User: The target is a flavin reductase family protein from Actinomycetes: MTTLESSLHPIDPHRMRAVMAKVPTSVAVVAGDPDGRAALVIGSFVSVSLEPSLVGFFVDRSSTSWPKLRTADLLGISVLSSRQHSMCDKIGRKHEDRFDEAHWTKGPLGSPVLPGAVAHIECRIEQVSPAGDHELVLVRVIGLSEGETTDPLVFHDRGYAGLTAR

The starting nanobody, numbered sequentially along its chain, is: QVQLQESGGGLVQAGGSLRLSCAASGTTSSDYVSGWYRQAPGKQREWVAGISFDGITNYADFVKGRFTISRDNAKNTVFLQMNSLKPEDTAVYYCNRIEVTEFGGEAPWGKGTQVTVSS

A model of the two together, with the target as the first chain:
Amino acid sequence: MTTLESSLHPIDPHRMRAVMAKVPTSVAVVAGDPDGRAALVIGSFVSVSLEPSLVGFFVDRSSTSWPKLRTADLLGISVLSSRQHSMCDKIGRKHEDRFDEAHWTKGPLGSPVLPGAVAHIECRIEQVSPAGDHELVLVRVIGLSEGETTDPLVFHDRGYAGLTAR
Amino acid sequence: QVQLQESGGGLVQAGGSLRLSCAASGTTSSDYVSGWYRQAPGKQREWVAGISFDGITNYADFVKGRFTISRDNAKNTVFLQMNSLKPEDTAVYYCNRIEVTEFGGEAPWGKGTQVTVSS
């Protein structure tokens, strides 16, 4: 018996990635100290709700960092500045010195954050839901600050970019 | 414009207690996040305790059960009650404050307050 799904022609994942690369995204790092440091680079970071204060992001189910990070009671999110592309690469490529204390500080609630970011968010996991080959992670914001740097890191066309004056 | 003044440090014997104060001026907002940090000579500043705008507290493992962070919004002050002090707690203690409603949030670091624990 044929279902509707079995008659559909799936979109090529390569084409999906190529088209979606045209959508500019912010770049953020999610970090925690559940049993030692864990961190994850995200590009699908969104504001979700003002009351309650919720932020959302998506994590690939194949992530090797997320299972450990998920167990942390407190997460720090660093919304990266244009000056932080090197640290972004270090974390994303799992460079062995990515957790060197010289790269990190702690927010006032004790979450690990990256100095020089445009914003810091301290939060707890509110809900984790299936989303195809990803999970949607909703987090409850419990600490929030703007950083000193205002120029965000942008990911677009498979590369890092900054904002340009018009 | 927000300025912070730490106070309450001093010399104390191991096992003793001190209460630190972090008084803020230049603001009347009660909608802030605050933390205590410490720095020993030759070491990096390290986080000690924090309190959120809705009253959630958190502590570094090395002070858990010994220190209590609290705040008094009428006095515009955050406190750190330090009990069962150890020589390892010797440091200059600093507070920070990030107001939810203002750009850039963080007050400049103050001079801190010295805590010295003798054995």
């Amino acid at each position: 018996m044929t279902t509707l799904e079995s008659s559909l022609h799936p979109i090529d994942p390569h084409r999906m990635r190529a088209v979606m690369a045209k959508v500019p995204t912010s770049v953020a790092v999610v970090a925690g100290d559940p049993d030692g440091r864990a961190a994850l680079v995200i590009g699908s970071f969104v504001s979700v709700s003002l009351e309650p204060s919720l932020v959302g992001f998506f994590v690939d189910r194949s992530s090797t960092s997320w299972p450990k990070l998920r167990t942390a009671d407190l997460l720090g999110i660093s919304v990266l500045s244009s000056r932080q592309h090197s640290m972004c690469d270090k974390i994303g490529r799992k460079h062995e010195d990515r957790f060197d204390e010289a790269h990190w500080t702690k927010g006032p609630l004790g979450s690990p954050v990256l100095p020089g970011a445009v914003a810091h968010i301290e939060c707890r996991i509110e809900q984790v839901s299936p989303a195809g080959d990803h999970e949607l992670v909703l987090v409850r914001v419990i600490g929030l600050s703007e950083g000193e740097t205002t120029d965000p890191l942008v990911f677009h066309d498979r590369g890092y970019a900054g904002l340009t004056a018009r | 414009q927000v300025q912070l003044q730490e106070s309450g440090g001093g010399l104390v014997q191991a096992g003793g207690s001190l209460r630190l104060s972090c008084a803020a001026s230049g603001t009347t907002s009660s909608d802030y996040v605050s933390g205590w940090y410490r720095q020993a000579p030759g070491k990096q500043r390290e986080w000690v305790a924090g309190i959120s705008f809705d009253g959630i507290t958190n502590y570094a493992d090395f002070v858990k059960g010994r220190f209590t962070i609290s705040r008094d919004n009428a006095k515009n002050t955050v406190f750190l009650q330090m009990n069962s002090l150890k020589p390892e707690d010797t440091a200059v203690y600093y507070c920070n404050r990030i107001e939810v409603t203002e750009f850039g949030g963080e007050a400049p670091w103050g001079k801190g307050t010295q805590v010295t624990v003798s054995s």

Expert: Every structure and effect described here comes from computer modelling of the complex, not from measurement.

User: Does the S34L/G35T/I51V/I56L variant hold on to the target more tightly?

Expert: Seemingly not; its predicted grip loosens. These swaps alter two CDR1 and two CDR2 side chains. Neither version docks convincingly, so no contacts explain the decline, and the starting design remains the parent.

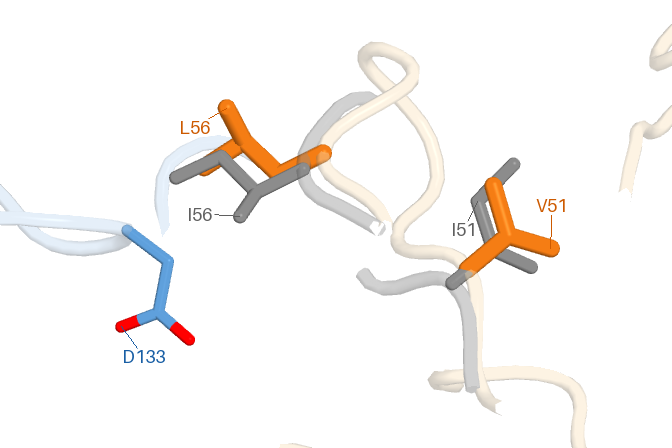
I56L and I51V near target Asp133, with the old binder laid onto the new pose, old side chains gray, new ones orange and target residues blue. The close-ups each come from a single predicted structure, whose polar contacts are dashed; only those that persist from model to model count as bonds in the text.

User: Would you keep the I98P variant or drop it?

Expert: Drop it; predicted binding suffers. Proline restricts the backbone and removes a hydrogen-bond donor, which might disturb CDR3, but there is no reliable placement to check this against.

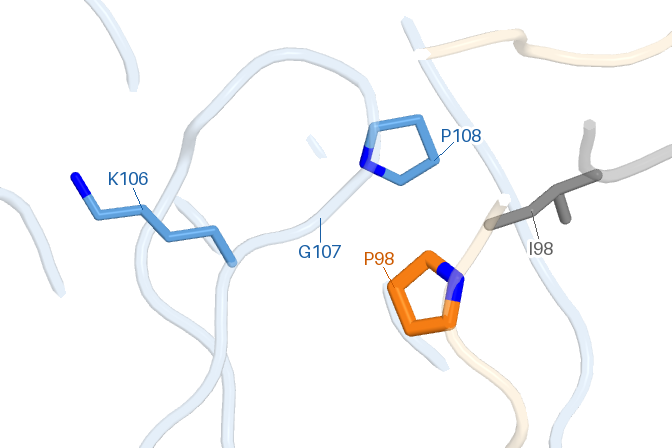
I98P with target Lys106, Gly107 and Pro108, the old binder laid onto the new pose.

User: Is binding lost with G104D?

Expert: Yes, modelled binding declines, so the parent stays. A flexible CDR3 glycine becomes a charged aspartate. The docking is uncertain before and after, leaving the cause open.

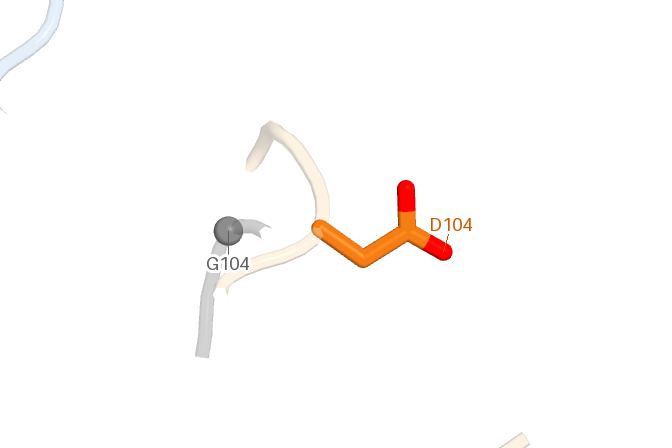
G104D, with the old binder laid onto the new pose and no target residue close enough to draw.

User: Is the N58R variant a weaker or stronger partner for the target?

Expert: Stronger, the prediction suggests, and it becomes the parent. Where the asparagine design had no dependable placement, Arg58 in CDR2 forms a salt bridge with target Asp73, rests against target Leu74 and Leu109, and hydrogen-bonds to the Leu109 backbone.

Arginine plausibly suits these loops because its long stem can lie along leucines while its positive tip reaches the acid. The gain comes despite the like charge of target Arg124 nearby.

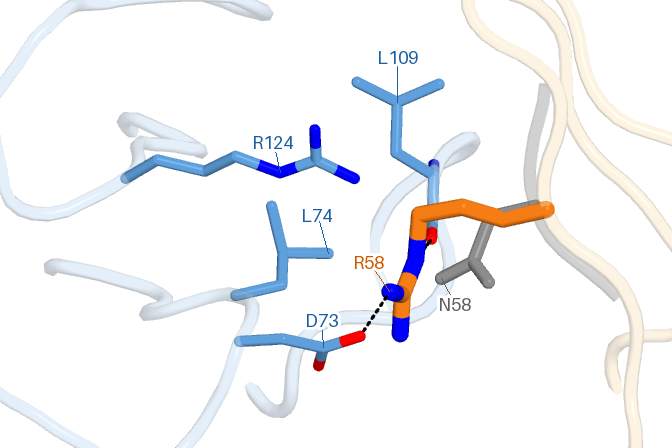
N58R with target Asp73, Leu74, Leu109 and Arg124.

User: Is V33I/R58N/G104F/E106Q a gain or a loss for binding?

Expert: A predicted loss, so the parent stands. Asn58 keeps the hydrogen bond to the target's Leu109 backbone but gives up the salt bridge and leucine packing. In CDR1, Ile33 sits against target Pro108 and Leu109 just as valine does. In CDR3, Phe104 only grazes target Glu146, and position 106 makes no lasting contact either way. Losing the arginine is the likeliest cause, though four simultaneous swaps cannot establish that.

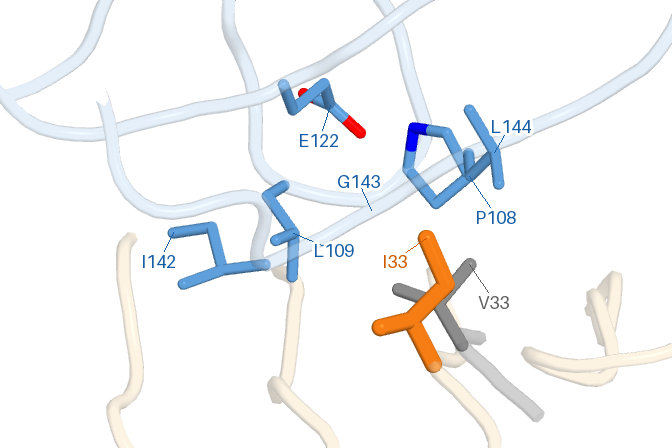
V33I with target Pro108, Leu109, Glu122 and Ile142 to Leu144.

User: Would you expect V100L to help this binder engage the target?

Expert: Yes, it should help greatly according to the model, and it is carried forward. Val100 in CDR3 has no stable contact, whereas the longer leucine just reaches Ile142 and Leu144 on a target strand. Meanwhile, binder Val33 and Arg58 stop packing against target Leu109.

Extra hydrophobic reach suits that nonpolar patch, but such light contacts do not fully explain so large a gain.

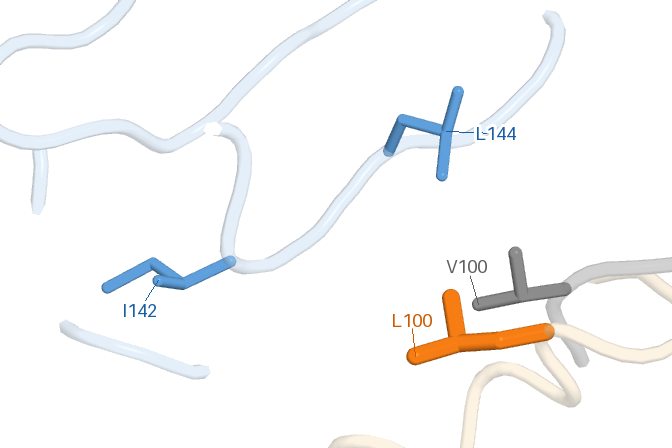
V100L with target Ile142 and Leu144.

User: Does the G104T variant grip the target more tightly?

Expert: Seemingly not; the modelled hold weakens, and the swap is dropped. Neither residue touches the target consistently. Since aspartate also does worse here, CDR3 may need the backbone freedom of glycine, although that is only an inference.

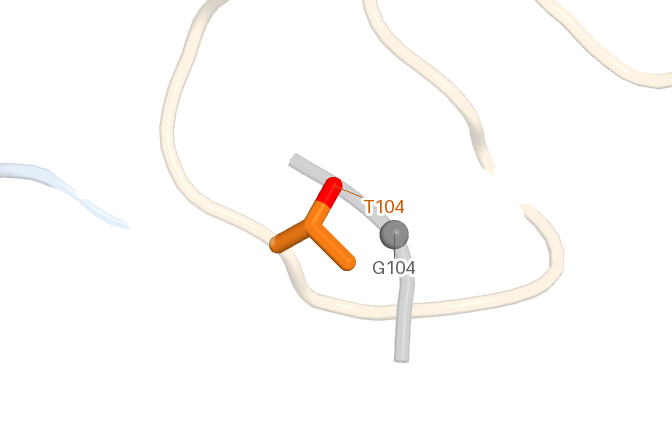
G104T, with the old binder laid onto the new pose and no target residue within drawing range.

User: Would you keep D31V/I56L/I98V/F103E or drop it?

Expert: Keep it; predicted binding improves, and all four swaps enter the parent. In CDR3, Ile98 packs against target Pro108 and Ser145, while the smaller valine brushes those two and Leu144. Binder Asn96 now settles against Pro108. In CDR2, Leu56 gains faint contact with target Arg124 and Ile142, which isoleucine lacks. Positions 31 in CDR1 and 103 in CDR3 have no persistent contacts before or after.

The binder may be seating itself a little differently around the target's proline, but no single swap can take the credit.

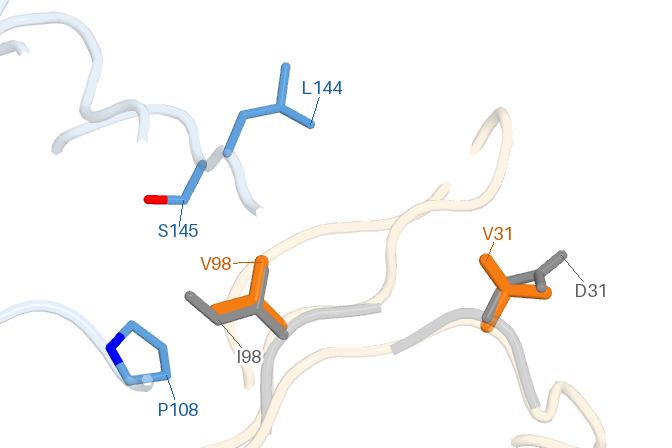
I98V and D31V with target Pro108, Leu144 and Ser145.

User: Is binding lost with L100M?

Expert: No, it's preserved in the prediction, though with no clear gain the parent keeps leucine. Leu100 by now lies against target Leu144, and methionine holds that contact while adding Gly143. Both outreach valine, which suggests that hydrophobic length matters more here than exact shape.

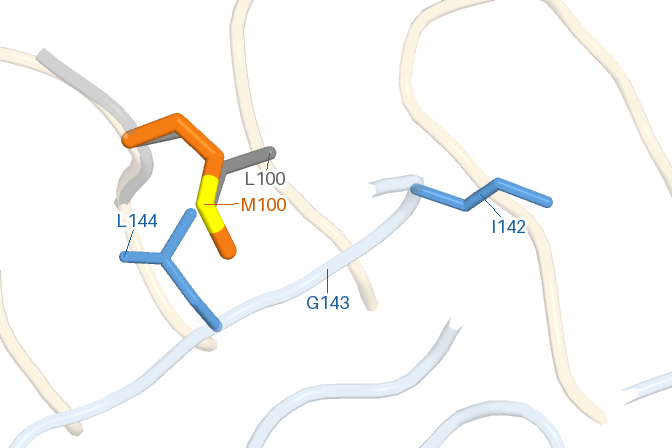
L100M with target Ile142, Gly143 and Leu144.

User: Is S34V/G35H/G50R/R58Y a weaker or stronger partner?

Expert: Much weaker, it appears from the model, so it is discarded. In the parent, binder Ser34, Gly35 and Gly50 all skim target Pro108, and Gly50 also skims Leu109. Larger side chains could crowd that loop, and tyrosine cannot replace the salt bridge from Arg58 to target Asp73. The variant no longer docks reliably, so these explanations cannot be separated.

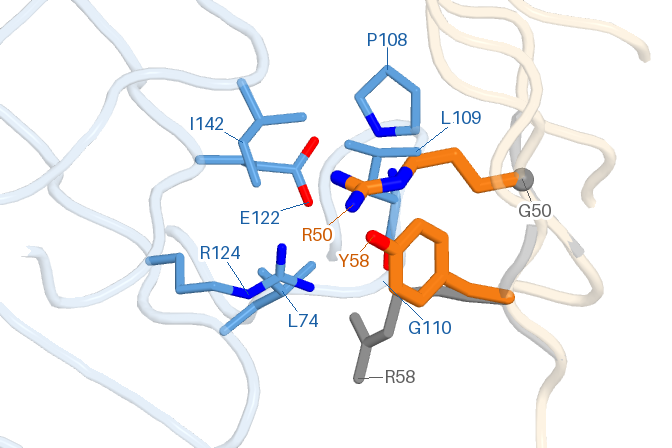
R58Y and G50R laid onto the parent's pose, with target Leu74, Pro108 to Gly110, Glu122, Arg124 and Ile142.

User: Is R58G a gain or a loss for binding?

Expert: A loss, as computed, and the arginine stays. Glycine forfeits the salt bridge to target Asp73, the packing against Leu74 and the hydrogen bond to the Leu109 backbone, with nothing lasting in their place. As a lone swap, it supports the idea that the Arg58 side chain helps anchor the binder.

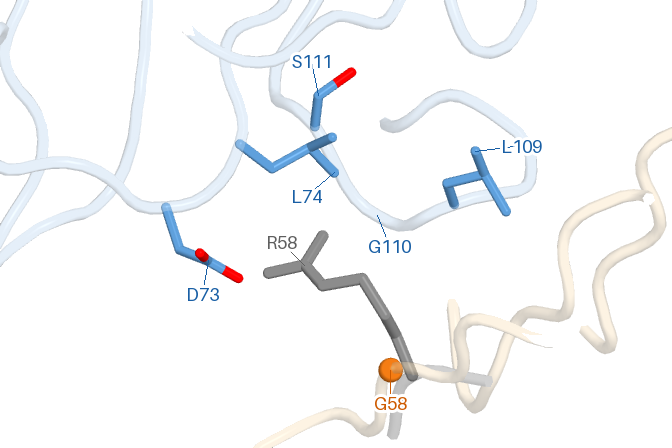
R58G with target Asp73, Leu74 and Leu109 to Ser111.

User: Would you expect G50F/S52F/R58I/E106N to help engagement?

Expert: No, it is predicted to hinder engagement severely, and the parent is retained. Two bulky rings replace small CDR2 residues: Gly50, beside target Pro108 and Leu109, and Ser52, which rests on Leu109. Isoleucine removes the charge that pairs with target Asp73, while binder Glu106 has no regular contact to lose. No credible docking remains, perhaps because crowding compounds the lost salt bridge.

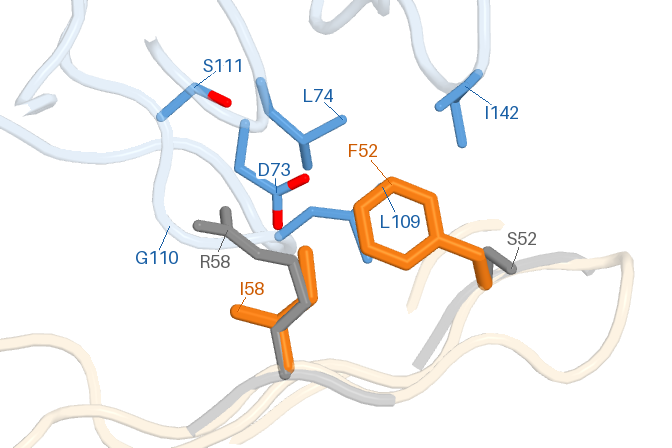
R58I and S52F laid onto the parent's pose, with target Asp73, Leu74, Leu109 to Ser111 and Ile142.

User: Does G50K/R58T/N96T/E106I hold on more tightly?

Expert: Seemingly not; its predicted grip loosens sharply, so it is set aside. Threonines replace Arg58, the partner of target Asp73, and Asn96, which lies against target Pro108. Binder Glu106 is again out of steady contact to begin with. Lysine adds a positive charge at position 50, but evidently does not compensate, and the placement becomes unreliable. Every variant that enlarges Gly50 also loses Arg58, so the case for glycine remains indirect.

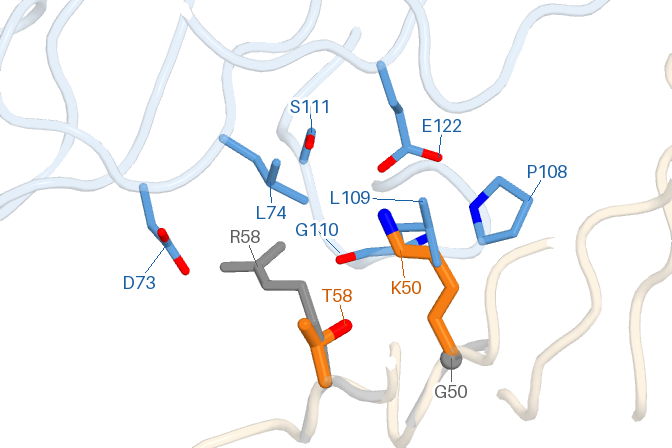
R58T and G50K laid onto the parent's pose, with target Asp73, Leu74, Pro108 to Ser111 and Glu122.

User: Would you keep S34F/G35I/I51M/S52D or drop it?

Expert: Drop it; modelled binding suffers badly. Arg58 is intact this time, yet the binder still fails to dock convincingly. In the parent, Ser34 and Gly35 lightly meet target Pro108, Ile51 grazes target Leu109, and Ser52 leans on it. Bulk beside the proline and a charge against the leucine are both plausible problems, as is a disturbance of the nanobody's own packing.

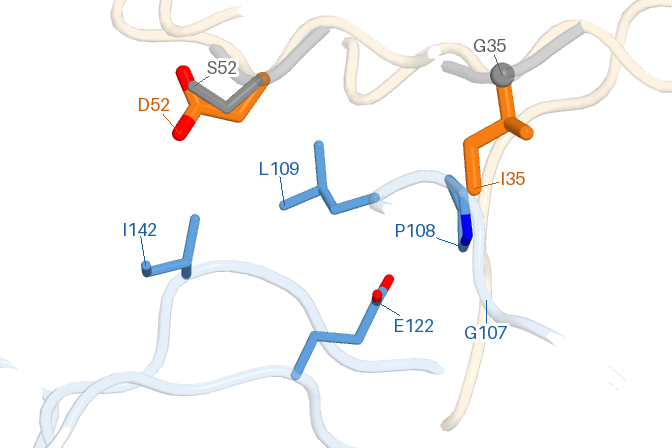
S52D and G35I laid onto the parent's pose, with target Gly107 to Leu109, Glu122 and Ile142.

User: Is binding lost with N96A?

Expert: No, predicted binding is about the same, and the parent is unchanged. Alanine loses the asparagine's contact with target Pro108, while binder Glu106 gains packing and a hydrogen bond with target Ser145. The two may offset each other, or the Asn96 contact may simply contribute little.

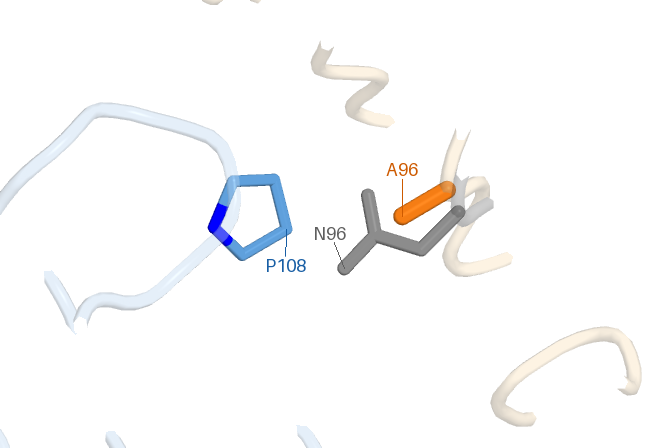
N96A with target Pro108.

User: Is the E106D variant a weaker or stronger partner?

Expert: Apparently neither, by the prediction, so glutamate stays. It has no sustained contact in the parent, and the shorter aspartate merely brushes target Ser145 and Glu146. With the charge unchanged, this CDR3 position seems indifferent to the shortening.

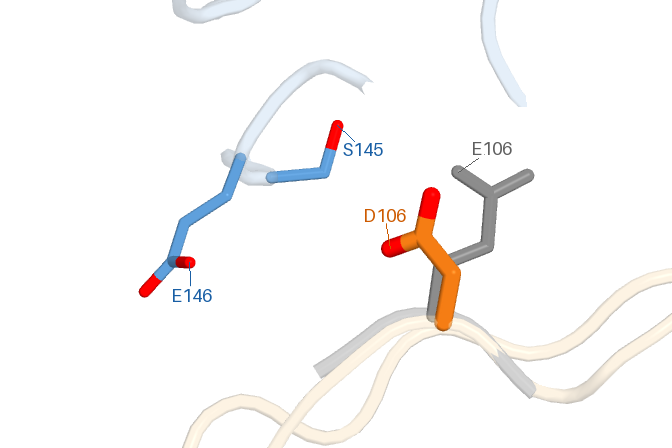
E106D with target Ser145 and Glu146.

User: Which design comes out best, and what does this target want?

Expert: The parent from round eight, carrying D31V/I56L/N58R/I98V/V100L/F103E, is predicted to bind far better than the start and has a confidently modelled interface.

Its sequence is: QVQLQESGGGLVQAGGSLRLSCAASGTTSSVYVSGWYRQAPGKQREWVAGISFDGLTRYADFVKGRFTISRDNAKNTVFLQMNSLKPEDTAVYYCNRVELTEEGGEAPWGKGTQVTVSS

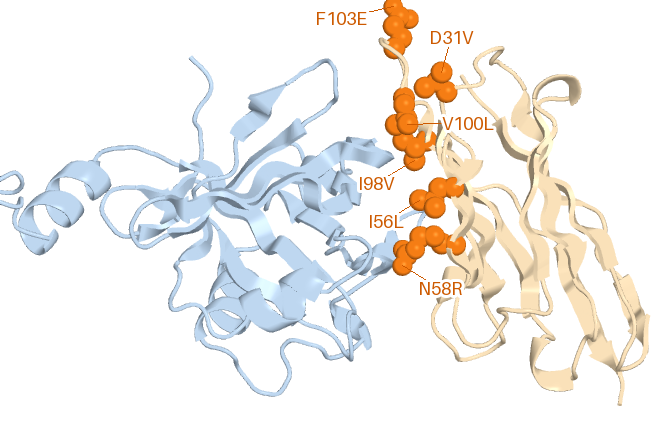
The whole final complex, with the target pale blue, the binder pale orange and side chains that differ from the start as orange spheres.

The predictions favor a binder that fits closely around the target's Pro108 and Leu109 loop. Binder Val33 and Asn96 meet the proline, and Ser52 meets the leucine. Framework Trp47 spreads across target Lys106, Pro108, Leu109 and Gly110 and hydrogen-bonds to the Pro108 backbone. Framework Tyr37 bonds to the backbone of target Lys106 and Gly107, and Gln44 to that of Glu101. No round varies these three framework residues, so their importance rests on contacts alone.

The clearest preferences are arginine at binder position 58, pairing with target Asp73 and lying along Leu74, and a long hydrophobic residue at 100, leucine or methionine, against target Leu144. Binder position 96 tolerates alanine, and 106 tolerates aspartate.

The predictions argue against replacing the binder's Arg58 or Gly104, and more tentatively against proline at 98. They also discourage bulky or charged side chains at binder positions 34, 35, 50 and 52, although that evidence comes entirely from combined swaps.